Binding a hemerythrin-like domain with a helical minibinder

A phenylalanine stood out in the helical site on this hemerythrin-like domain-containing protein, the one aromatic ring among aliphatic, polar and charged neighbours. All structures and changes in binding described here were computed, and none was checked by experiment.

Target: MYGIEILVDEHKNIVEFCKSMKSMCCSIIEGEDADANLVRECVSFGKTYADHLHHGKEEKILFKIMLEKLGPVADKLIRNGMLVEHDLGRLHMNELLEAADRYEKDPSTANKLDIITNASGYATLLNRHIGKEDEVVYTFAERALSAEDKERVDVETKEFDNDPENKANVAKYLEWFEGFRRKYPAR

Starting binder: GFSERASRRVSRILPDWKPEDIRVLLDLLRDIYRDTGSVSLLRFILRALVGEDYVDGVLSVVLDEMQ

Backbone model:
């Protein structure tokens, strides 16, 4: 179904972003100074492209319809398995932003470590999370949703992506991501 | 599908679950294991669905039936 194909394509970008964040962390460990402004840009990508745009389609469209239609097993899988991990990702990005602010004012080893912990922690969390969505949650949706409910997901996903502000943000953050990826290619 | 005996074993482990929901659970776990061969993925799903205390009991029933 189209709605899942789009989400899987977005997962590819998020996985590459996570690899580049880990490369940035490796460079910091190897002696490069942490760049608080660049870290804030990573947080902005995480909060907008990965969260508002990507998790937004999951939570407001795909998971919402699954919760309405697929019964108690789907309910537990989504609430206990997936939504908790979305919140842990949000926690990492909030802590990463605060660590960048502290490091800019006081570039101590401890504040630098908090940047590394949260950037690398987010990357590790999201890689495992995406694997579970691709292999379990999206597969379950494809097997269990009716053709009518799949059409609802597809229509609502297209409407979400056609919103002019959402389109502008996708273009903005993918352009930023290409620059970030060139600066910190996956190791 | 799973044997009636396996379903009764799971019903004793999960007494608050309706039989139809146990069927959905077991079908999901079977399909994931056939597709991936991944016990760790089964543990993740079980932890989310039944809670930490019941993971090993239900997993044991599933793996016995898949042999």
């Amino acid at each position: 179904m189209y709605g899942i194909e789009i989400l899987v394509d977005e997962h590819k970008n998020i996985v590459e972003f996570c690899k580049s964040m880990k490369s940035m962390c490796c460079s910091i460990i190897e002696g490069e100074d942490a760049d608080a402004n660049l870290v804030r840009e990573c947080v902005s990508f995480g909060k907008t492209y990965a969260d508002h745009l990507h998790h937004g389609k999951e939570e407001k469209i795909l998971f919402k319809i699954m919760l309405e239609k697929l019964g108690p097993v789907a309910d537990k899988l989504i609430r206990n398995g997936m939504l908790v991990e979305h919140d842990l990702g949000r926690l990492h990005m909030n802590e990463l932003l605060e660590a960048a602010d502290r490091y800019e004012k006081d570039p101590s080893t401890a504040n630098k470590l908090d940047i590394i912990t949260n950037a690398s922690g987010y990357a590790t969390l999201l890689n495992r999370h995406i694997g579970k969505e691709d292999e379990v949650v999206y597969t379950f949706a494809e097997r269990a949703l009716s053709a009518e409910d799949k059409e609802r997901v597809d229509v609502e996903t297209k409407e979400f992506d056609n919103d002019p502000e959402n389109k502008a943000n996708v273009a903005k953050y993918l352009e930023w991501f290409e620059g970030f990826r060139r600066k910190y290619p996956a190791r | 599908g799973f044997s009636e005996r396996a379903s009764r074993r799971v019903s004793r482990i999960l007494p608050d679950w309706k039989p139809e929901d146990i069927r959905v659970l077991l079908d999901l776990l079977r399909d994931i294991y056939r597709d991936t061969g991944s016990v760790s993925l089964l543990r993740f799903i079980l932890r989310a669905l039944v809670g930490e205390d019941y993971v090993d009991g239900v997993l044991s029933v599933v793996l016995d039936e898949m042999q």

The binder had 67 residues, so every residue named below with a number of 70 or higher is the target's. At the start, binder helix 2 ran past the target's P72, V73, V136, F140 and R143. Helix 3 reached from V73 and N80 across to K132 and E135, and the loop residue W17 rested on V73 and K76.

1. Relative to the starting design, V24→F was predicted to bind worse. The valine, in helix 2, had sat against target V73, and with phenylalanine the binder could not be placed reliably. The ring may have needed more room than was available.

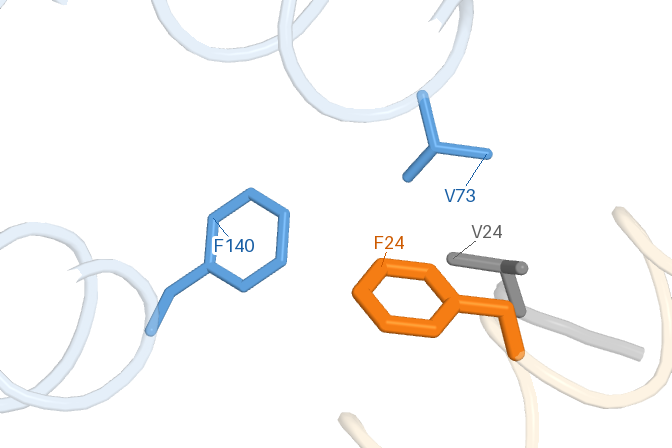
V24→F near target V73 and F140, with the old side chain gray, the new one orange and target residues blue. Only one of the repeated predictions is pictured each time, with dashes for its possible hydrogen bonds; the description keeps to bonds found in a majority of the models.

2. D21→Y reduced the computed affinity. This helix 2 aspartate had leaned on target P72. The variant gave no dependable binding geometry, so the contacts did not reveal why tyrosine was disfavored.

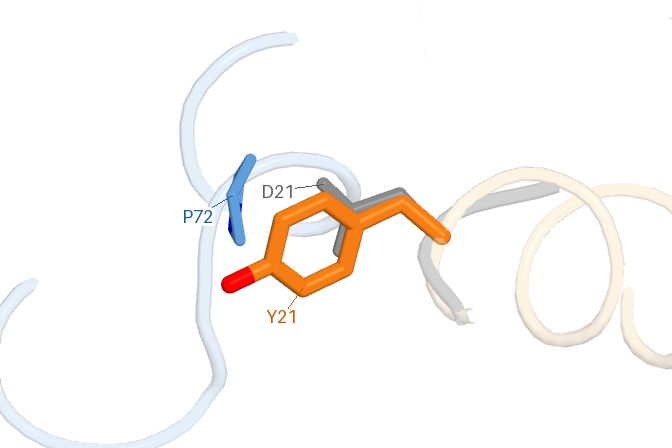
D21→Y beside target P72, with the variant laid onto the earlier design's pose.

3. With L49→F, the modelled interaction lost a great deal of strength. The helix 3 leucine had nestled among target V73, K76 and L77, whereas the variant had no trustworthy pose. A rigid ring was plausibly too bulky for that niche.

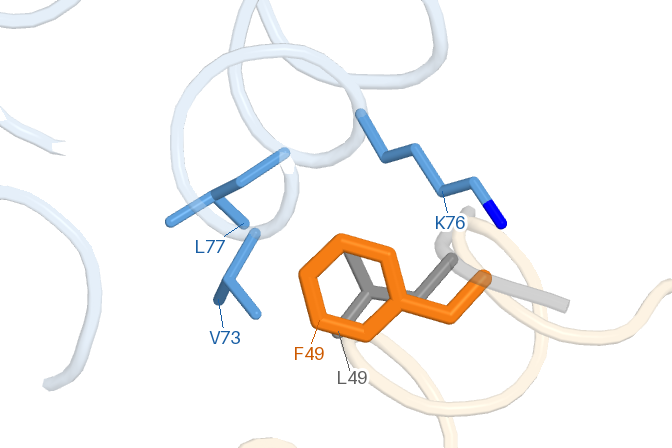
L49→F with target V73, K76 and L77.

4. D35→R made a better predicted binder and was carried forward. In helix 2, the aspartate had formed a salt bridge with target R143. Arginine paired with E135 instead, hydrogen-bonded to its backbone, and lay against T139, making a hydrogen bond there too. Its reach and several donor groups likely suited this polar stretch, and binder D31 already provided a partner for R143.

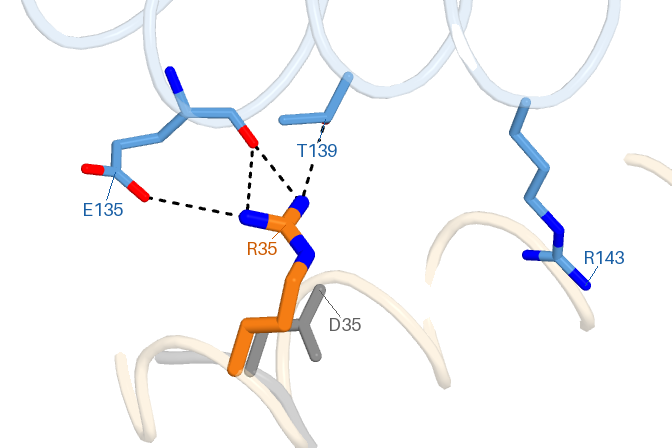
D35→R with target E135, T139 and R143.

5. With A48→V, the target was expected to be held about equally tightly, and alanine stayed. In helix 3 it had touched target N80 and hydrogen-bonded to it through the backbone. Valine touched both N80 and G81 but lacked that bond, perhaps an even trade.

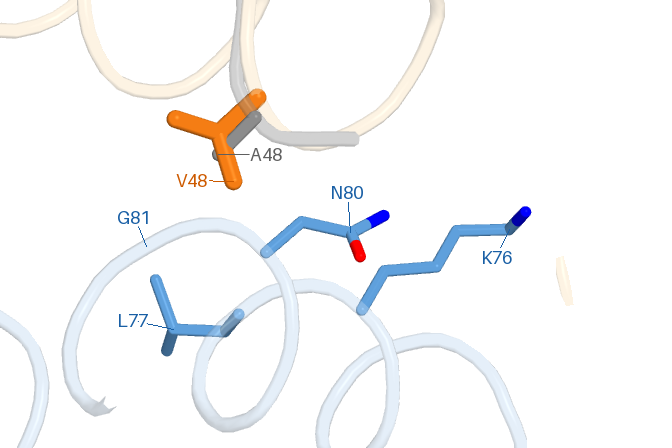
A48→V with target K76, L77, N80 and G81.

6. Relative to the running best, I32→T was predicted to bind better, and it was kept. The helix 2 isoleucine had pressed on target V136, while threonine only grazed E135 and V136. Elsewhere, binder T36 now met E135 and F44 reached L77 and V136, though W17 left K76. The smaller residue may have let its neighbours settle closer.

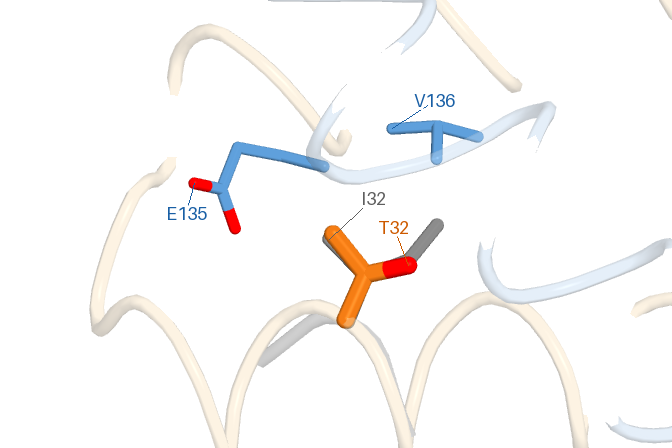
I32→T with target E135 and V136.

7. D21→L brought a large drop in predicted affinity. The aspartate had by now only skimmed target P72 and V73. Leucine lay against L70, and the binder shifted: W17 reached F140, V24 moved from V73 to R143 and A144, L28 left F140, and R35 lost its bond to the E135 backbone. A hydrophobic group here may have encouraged a poorer alignment.

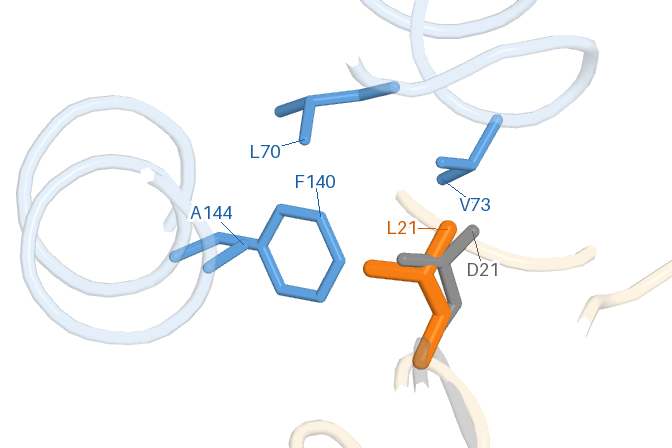
D21→L with target L70, V73, F140 and A144, the old binder laid onto the new pose.

8. The L41→Y variant roughly matched the computed strength of the running best and was not adopted. Tyrosine preserved this helix 3 leucine's contacts with target K132, E135 and V136, and also touched G131 and hydrogen-bonded to its backbone. The cost of taking water off the hydroxyl may have cancelled that gain.

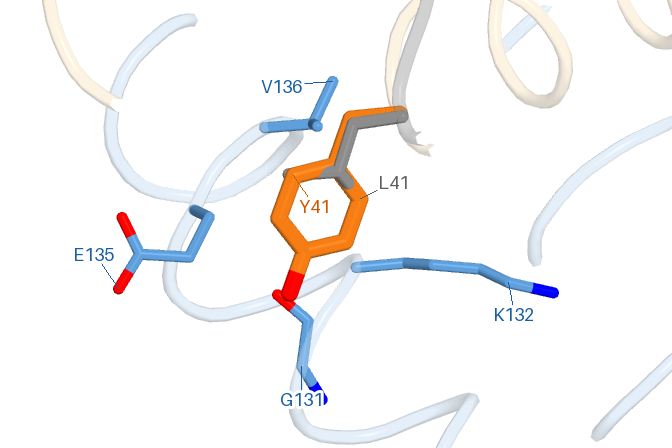
L41→Y with target G131, K132, E135 and V136.

9. T32→Y made a far poorer predicted binder. Threonine had only brushed target E135 and V136, and with tyrosine no convincing complex emerged. Together with the isoleucine result, this suggested a position with little space to spare.

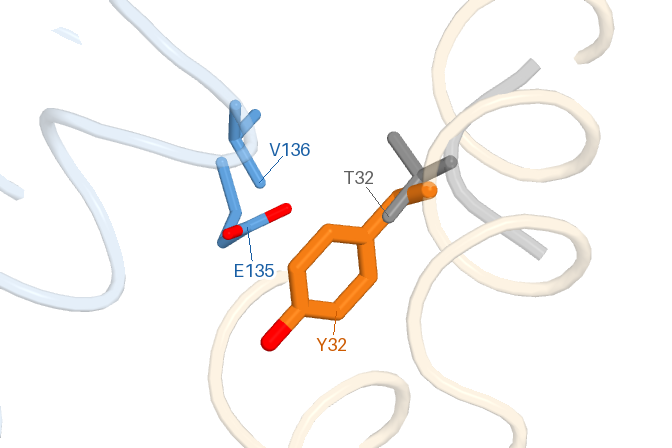
T32→Y with target E135 and V136.

10. With L41→V, the target was expected to be held much more weakly. Leucine had spanned target K132, E135 and V136, but valine scarcely reached V136. Binder R35 also lost its salt bridge to E135, although W17 regained K76. Since tyrosine had been tolerated, the likely problem was too short a side chain.

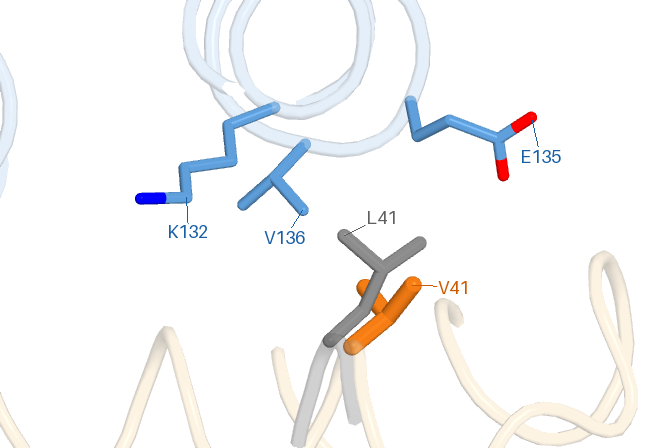
L41→V with target K132, E135 and V136.

11. Compared with the running best, F44→I was predicted to bind worse. The ring, on helix 3, had covered target L77, G81, M82, K132 and V136. Isoleucine retained only K132, and the return of binder W17 to K76 did not compensate. A broad, flat group seemed better able to bridge these two stretches of the target, where glycine leaves the backbone exposed.

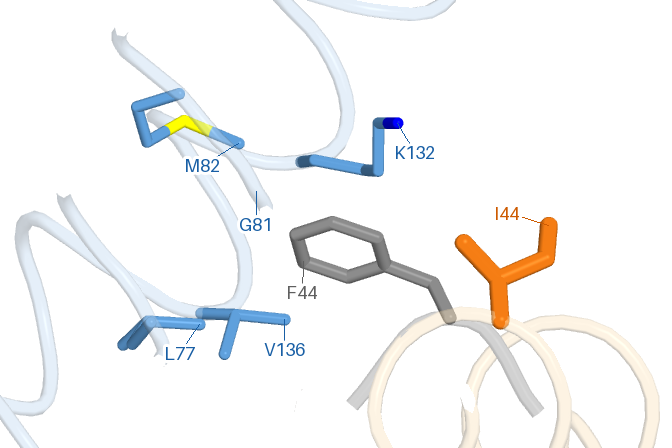
F44→I with target L77, G81, M82, K132 and V136.

12. L49→V enhanced predicted affinity and joined the running best. Valine kept the leucine's contacts with target V73, K76 and L77, while binder W17 gained K76 and A48 gained L77. With valine ahead of leucine and phenylalanine far behind it, a compact side chain appeared to let the surfaces close up.

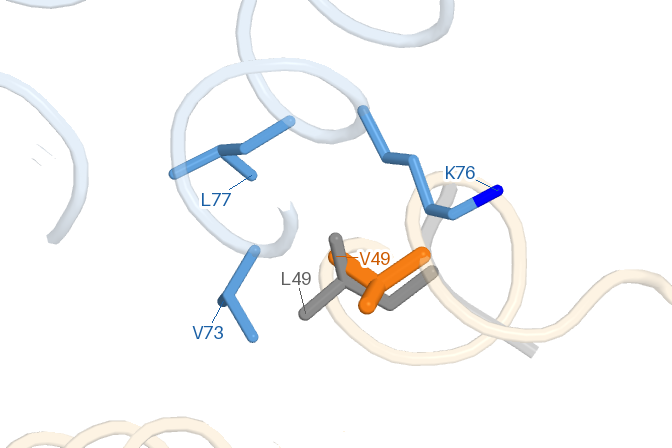
L49→V with target V73, K76 and L77.

13. The modelled interaction of the A48→M variant kept about the same strength, so alanine remained. Methionine preserved the contacts with target L77 and N80, including the backbone hydrogen bond, and added G81. However, binder F44 lost G81 and V136, as though the two side chains competed for surface.

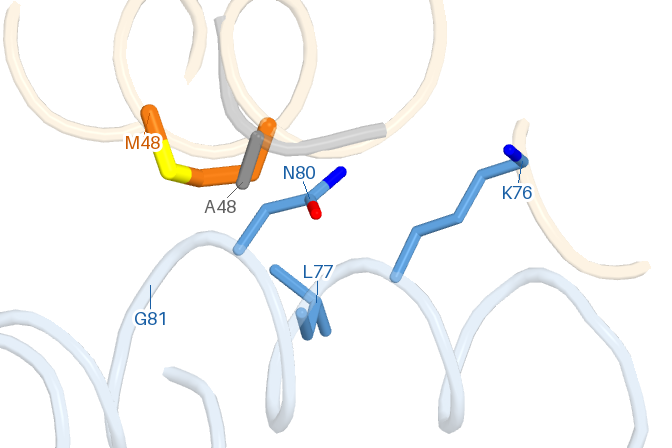
A48→M with target K76, L77, N80 and G81.

14. L25→E made a poorer predicted binder than the running best. At this helix 2 position, both residues made only glancing contact with target V73, but binder W17 lost V73 in the variant. A charge may have disturbed the hydrophobic packing that positioned the tryptophan.

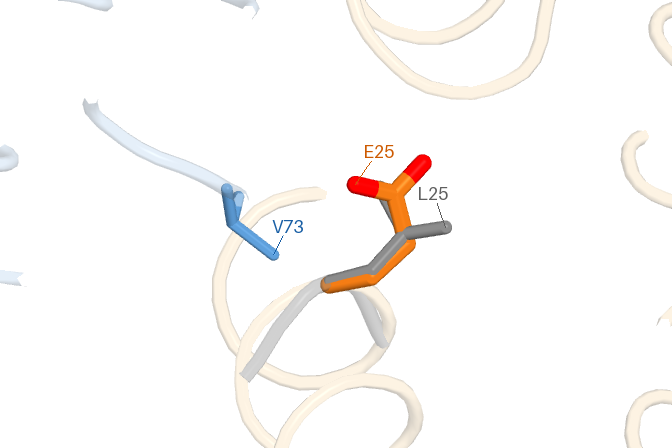
L25→E beside target V73.

15. With F2→N, the expected hold on the target was essentially unchanged, and the edit was not kept. Neither residue made lasting contact with the target from helix 1, which probably explained the indifference.

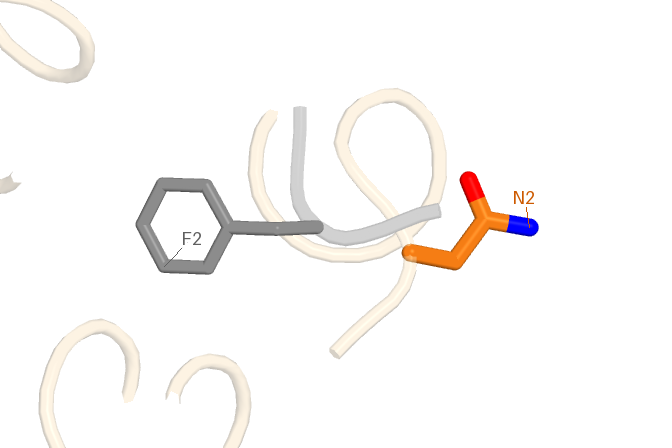
F2→N, with no target residue close enough to be drawn.

16. Relative to the running best, V24→W was expected to bind worse. Valine had by then been touching both target V73 and F140, while tryptophan lay on F140 and A144. Binder W17 lost K76, and R35 lost its hydrogen bond to T139. As with phenylalanine here, extra bulk seemed to upset the wider fit.

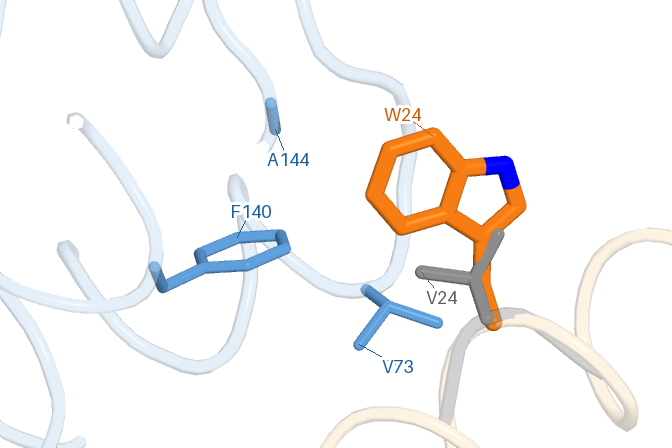
V24→W with target V73, F140 and A144.

The best design overall carried D35→R, I32→T and L49→V. It was predicted to bind far better than the start, with a confidently modelled interface.

Final binder: GFSERASRRVSRILPDWKPEDIRVLLDLLRDTYRRTGSVSLLRFILRAVVGEDYVDGVLSVVLDEMQ

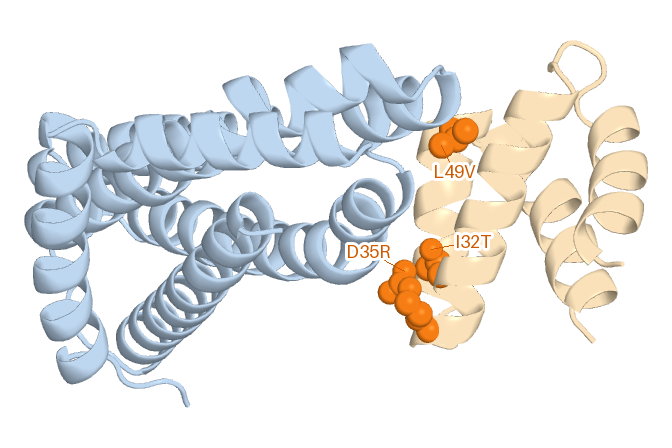
The whole final complex, with the target pale blue, the binder pale orange and side chains that differ from the start as orange spheres.

The predictions favored a closely fitted hydrophobic centre on binder helix 3: an aromatic ring at 44 over target G81 and M82, at least leucine's reach at 41, and a compact valine at 49. On helix 2 they favored valine at 24, a small threonine at 32, and arginine at 35 to engage target E135 and T139. Binder W17, L28, I45 and the D31 salt bridge to R143 also formed part of the interface, but were never varied.

Extra size at 41 or 48 brought no predicted gain. The changes to avoid, going by these predictions, were aromatics at 24, 32 or 49, smaller branched residues at 41 or 44, glutamate at 25, and leucine or tyrosine in place of D21.